# Side-chain changes in a nanobody against a putative endonuclease

The starting design is a nanobody set against a putative endonuclease from Oceanospirillaceae, touching it with all three CDRs and part of the framework. All structures and binding effects here come from computation rather than measurement.

Target: MDTGKLTAMQQWYVYILRCADSSFYTGVTTDPKRRLREHNECNRLGARYTRARRPVTMIWCETQADRAAALRREYAIKQMRRAAKQRLVASGGIGLAVSAESE

Starting nanobody: QVQLQESGGGLVQPGGSLRLSCAASGFSLSDDYSYWVRQAPEKGLEWVSTISDRGSKTYYKDSVKGRFTVSRDNAKNTLYLQMNSLKPEDAAQYYCAKDVFVYNSLTGRQTPRYYRGQGTQVTVSS

Numbering is sequential along each chain, not an antibody scheme, and residues are the nanobody's unless labelled as the target's.

CDR1 and CDR2 face a charged target helix: D32 pairs with target K33, D53 with target R37, and R54 with target E41. In CDR3, F101 rests on the start of that helix, while Y114 reaches target strand residues M58 and L96.

## Trial 1: R54N/F101M

R54 forms a salt bridge with target E41 but sits near the like charge of target R37. F101 packs against target P32, K33, L36 and M58. The predicted effect of R54N/F101M is weaker binding, so the starting design remains the baseline. Neither new side chain can be placed reliably, and either mutation could be responsible.

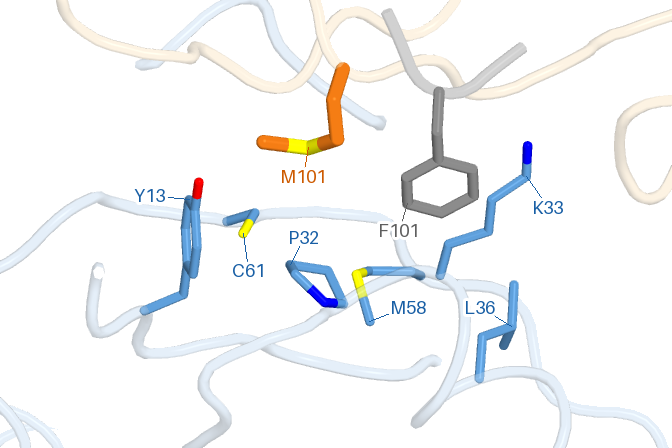
F101M beside target P32, K33, L36 and M58, with the old side chain gray, the new one orange and target residues blue. Only one of the repeated predictions is pictured each time, with dashes for its possible hydrogen bonds; the text follows the consensus of the predictions, so the two can differ.

## Trial 2: R109L/Q110L

In CDR3, R109 leans on target T63, while Q110 touches target P32 and hydrogen-bonds with target Y13, D31 and K33. Computed binding is essentially unaltered, and the baseline stays.

The pose shifts: L109 meets target E62, and L110 packs against target P32 and C61, making a backbone hydrogen bond with the latter. These gains may offset the lost polar bonds and F101's reduced packing.

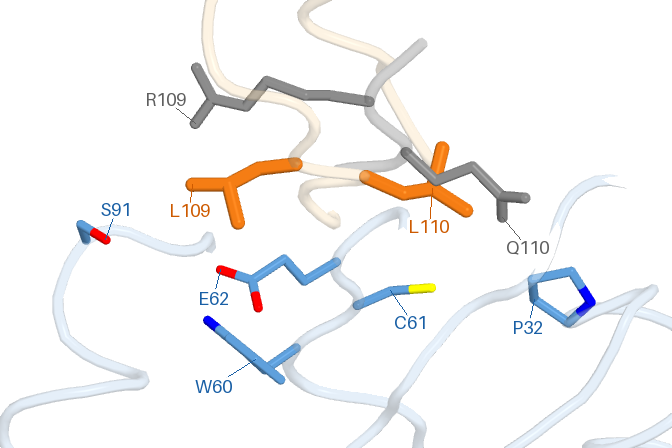
R109L/Q110L near target P32, C61 and E62, with the old binder overlaid on the new pose.

## Trial 3: R54L/T107Q

R54 lies by target R37 and E41, whereas T107 in CDR3 has no stable partner. Owing to R54L/T107Q, the modelled complex weakens, and both mutations are dropped. The new positions are too uncertain for contacts to explain why.

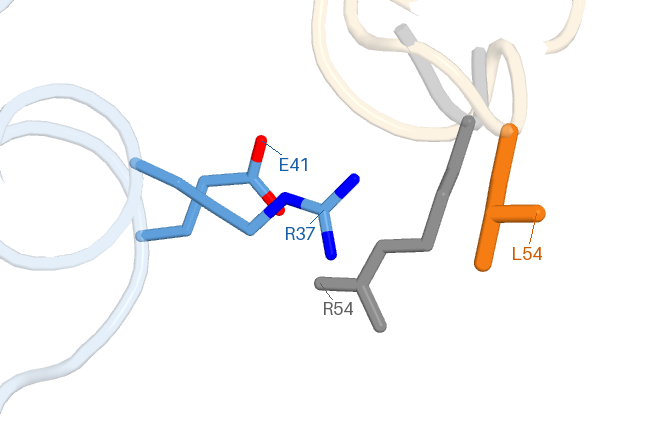
R54L beside target R37 and E41.

## Trial 4: Q110E/Y115L

Q110's partners include target D31, and Y115 in CDR3 only grazes the target's C-terminal stretch. Binding is expected to get weaker with Q110E/Y115L, so the baseline holds. No dependable pose emerges. Glutamate could be repelled by target D31, but Y115L may also contribute.

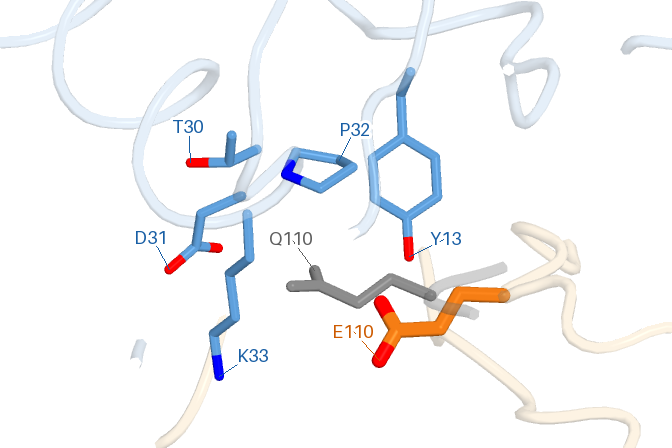
Q110E overlaid on the earlier pose, near target Y13, D31, P32 and K33.

## Trial 5: R109N

R109, which rests on target T63, now changes alone. Computed binding is about the same, and the mutation is not kept. The asparagine's placement is uncertain, but the result suggests that arginine's length and charge add little here.

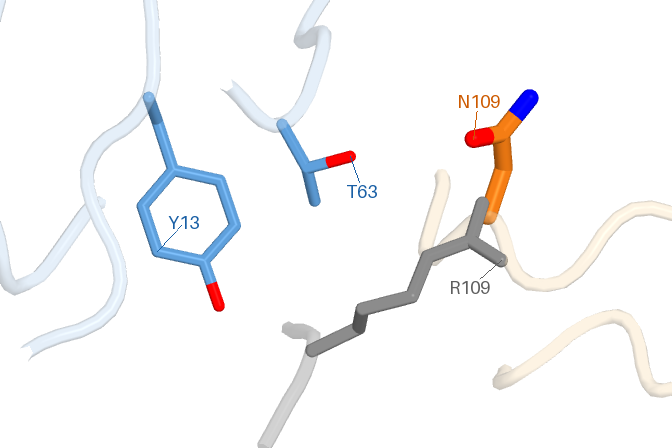
R109N overlaid on the earlier pose, near target Y13 and T63.

## Trial 6: Y59K

Y59 in CDR2 hydrogen-bonds to the backbone of target N40 and lies against target R54 and P55. With Y59K, the complex is predicted to weaken, so tyrosine stays. Lysine cannot be located with confidence. Plausibly, it gives up the ring's flat packing surface while bringing positive charge toward a target arginine.

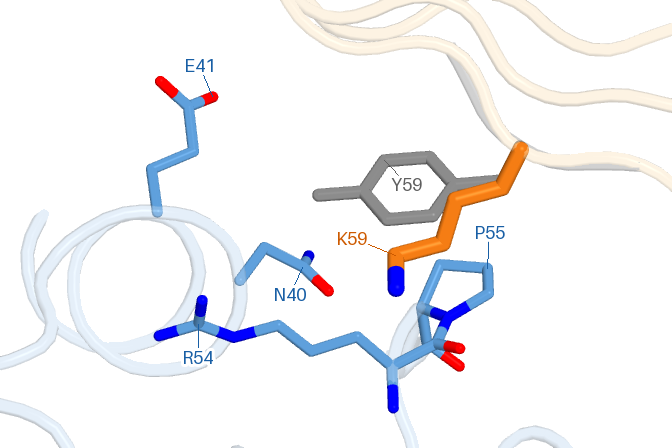
Y59K overlaid on the earlier pose, near target N40, R54 and P55.

## Trial 7: R54S/N104D

R54 has both an attractive neighbour, target E41, and a repulsive one, target R37. N104 in CDR3 makes no lasting contact. The expected effect of R54S/N104D is stronger binding, and this becomes the baseline.

Neither new residue touches the target consistently, but T50 now meets target P55 and Y114 meets target G95. A small serine may let the interface settle, although the credit cannot be divided between the mutations. The old salt bridge appears dispensable in this combination.

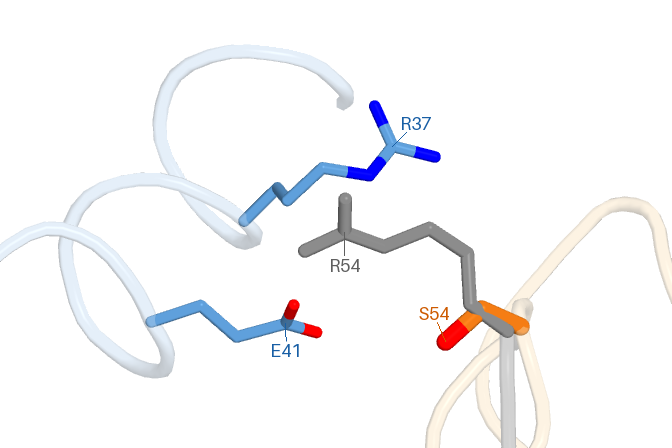
R54S beside target R37 and E41.

## Trial 8: Y33W/Y115L

Y33 in CDR1 packs against target N40 and hydrogen-bonds to target E41. Y115 has no regular contact in this baseline. Computed binding for Y33W/Y115L is far weaker, and the pair is discarded.

Neither replacement has a well-defined position. Tryptophan lacks tyrosine's hydroxyl and may be too bulky against the helix, though its effect is not separated from that of Y115L.

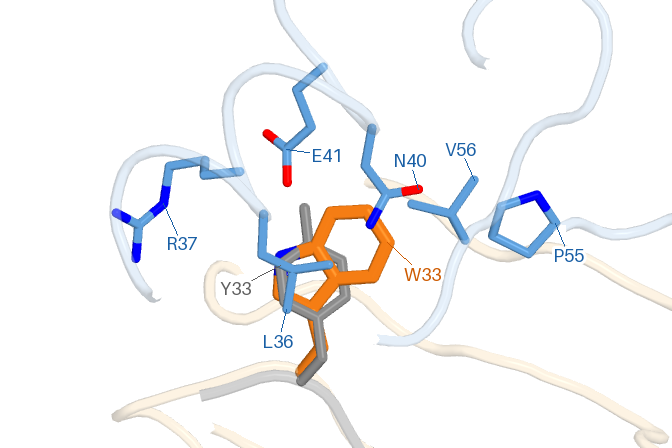
Y33W overlaid on the earlier pose, near target L36, R37, N40 and E41.

## Trial 9: D99L

D99 in CDR3 just brushes target T57 and M58. Owing to D99L, the modelled complex strengthens greatly, making a new baseline.

Leucine packs against target M58 and the pose shifts, bringing Y33 onto target L36 and R37. The gain comes even though D32 loses its salt bridge to target K33. Burying a carboxylate without a partner is costly, so a nonpolar side chain probably suits this methionine surface much better.

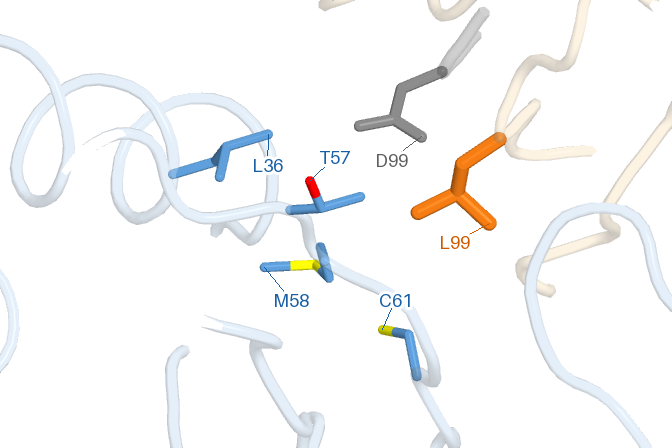
D99L among target L36, T57, M58 and C61.

## Trial 10: Y114I

Y114 now hydrogen-bonds to the backbone of target M58, I59 and W60, and packs against target I59, W60, G93 and I94. The predicted result of Y114I is much weaker binding, leaving the baseline unchanged.

In a shifted pose, isoleucine touches target I94 and L96 but makes none of those hydrogen bonds. A short, branched side chain presumably cannot span both target segments as tyrosine does.

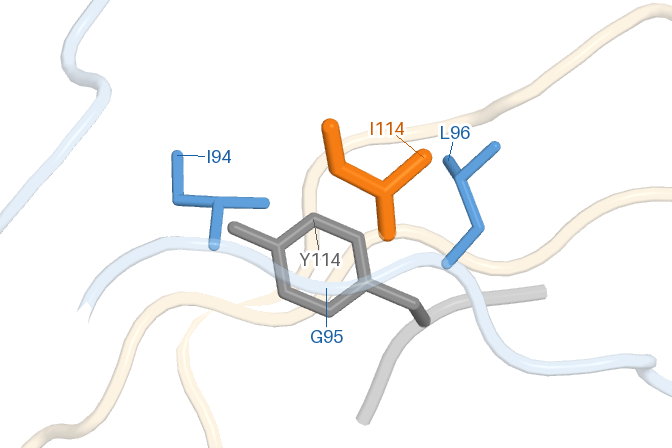
Y114I near target I94, G95 and L96, with the old binder overlaid on the new pose.

## Trial 11: Y114F

This mutation removes only the hydroxyl from Y114, which bonds to the target backbone from M58 to W60. Binding is computed to be weaker, so tyrosine is retained.

Phenylalanine keeps only the contact with target I94. That points to a role for the hydroxyl, and the milder loss than with isoleucine suggests that the ring helps too.

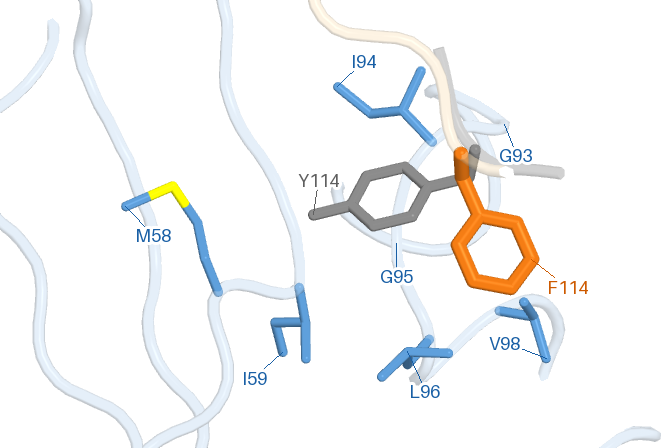
Y114F near target M58, I59, G93 and I94.

## Trial 12: Y35T

Y35 in CDR1 lies against target T57 and I94. Y35T weakens the predicted complex and is set aside.

Threonine scarcely reaches target T57. Y114 also loses its hydrogen bond to target M58, and F101 comes off target K33, so the larger side chain may help position CDR3.

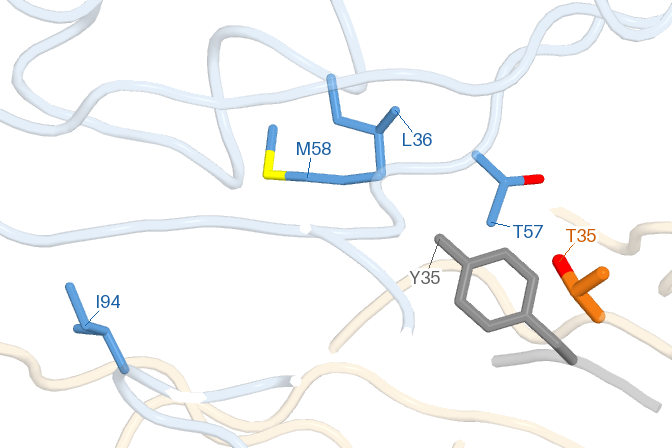
Y35T among target L36, T57, M58 and I94.

## Trial 13: V102I/R109A

V102 in CDR3 has no persistent contact. R109 now touches target Q11 and A65 and hydrogen-bonds to the backbone of target Q64. Binding is expected to get stronger with V102I/R109A, and both mutations join the baseline.

I102 still lacks a stable partner, and A109 keeps only target Q11. As the pose shifts, D32 regains its salt bridge with target K33, Y35 hydrogen-bonds to target T57, and Y59 packs against target R54. The benefit may come from this reseating, with neither mutation's share isolated.

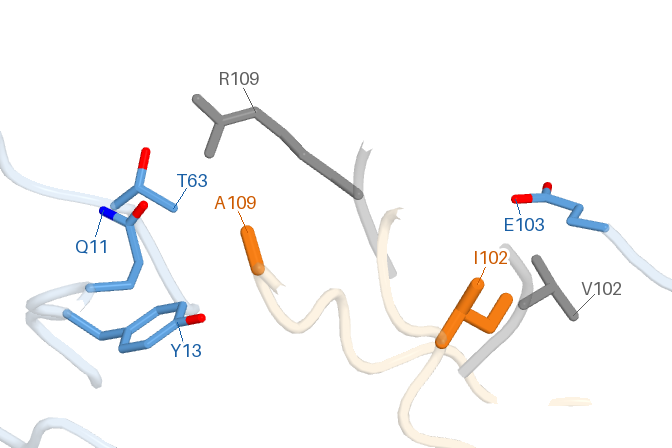
V102I/R109A with target Q11, Y13 and T63, the old binder overlaid on the new pose.

## Trial 14: F101I

F101 covers target P32, K33 and L36. For F101I, computed binding is far weaker, and the baseline stands.

Isoleucine reaches only target K33, while framework residues L4 and R116 each lose a hydrogen bond to target S99. Hydrophobicity alone seems insufficient, with the ring's breadth probably needed to cover the helix.

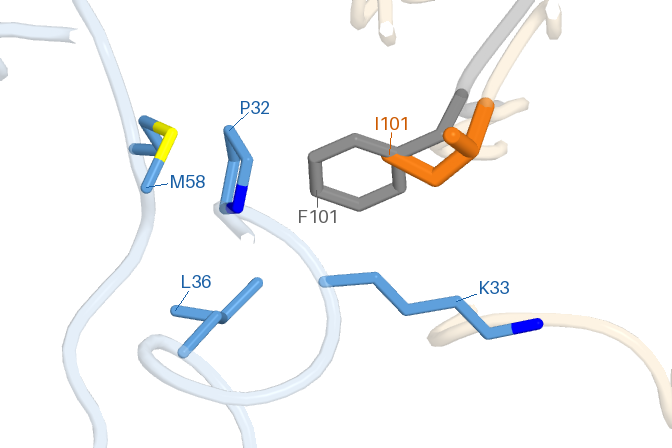
F101I beside target P32, K33, L36 and M58.

## Trial 15: F101E/Y115V

F101 sits on the same helix patch, and Y115 skims target L96, A97 and S99. Owing to F101E/Y115V, the modelled complex weakens, so neither is adopted.

The pose moves, leaving V115 without a steady partner and E101 against target K33, close to the negative charge of target D31. Lost ring packing and repulsion are plausible causes, though Y115V may play a part.

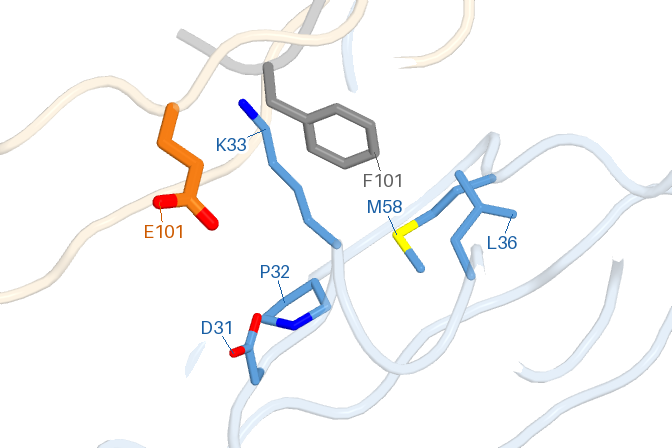
F101E beside target D31, P32, K33 and L36.

## Trial 16: D31G/Y115F

The nanobody's D31, in CDR1, hydrogen-bonds through its backbone to target K33, while Y115 makes only glancing contacts. Binding is predicted to get neither stronger nor weaker with D31G/Y115F, and the baseline is kept.

In a shifted pose, G31 bonds through its backbone to target R37, and F115 has no consistent contact. A backbone bond needs no particular side chain, which may explain the tolerance of glycine.

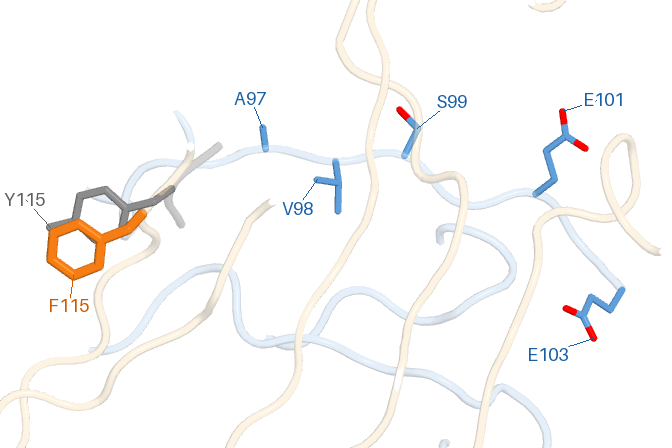
Y115F near target A97, V98 and S99.

## The final design and what the target wants

The best design comes from trial 13 and carries R54S/D99L/V102I/N104D/R109A. It is predicted to bind far better than the start, with moderate confidence in the modelled interface.

Final nanobody: QVQLQESGGGLVQPGGSLRLSCAASGFSLSDDYSYWVRQAPEKGLEWVSTISDSGSKTYYKDSVKGRFTVSRDNAKNTLYLQMNSLKPEDAAQYYCAKLVFIYDSLTGAQTPRYYRGQGTQVTVSS

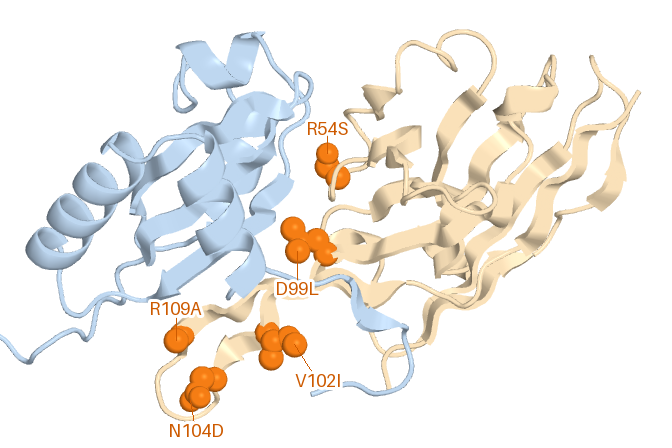
The whole final complex, with the target pale blue, the nanobody pale orange and side chains that differ from the start as orange spheres.

The predictions favor a nonpolar and aromatic core: leucine at 99 against target M58, phenylalanine at 101 across the start of the helix, and tyrosine at 114 with its hydroxyl available to the target backbone. They also favor keeping Y35 by target T57, Y59 by target N40 and P55, and, less certainly, Y33 along the helix. Around this core, acidic D32 and D53 pair with target K33 and R37, although neither is mutated here.

Small residues at 54 and 109 suit the models, with the caveat that each arrives alongside a second mutation. The changes to avoid are shrinking the core aromatics, removing the hydroxyl at 114, and placing aspartate at 99 or lysine at 59. Paired mutations also hint against tryptophan at 33 and acidic side chains at 101 or 110, near target D31.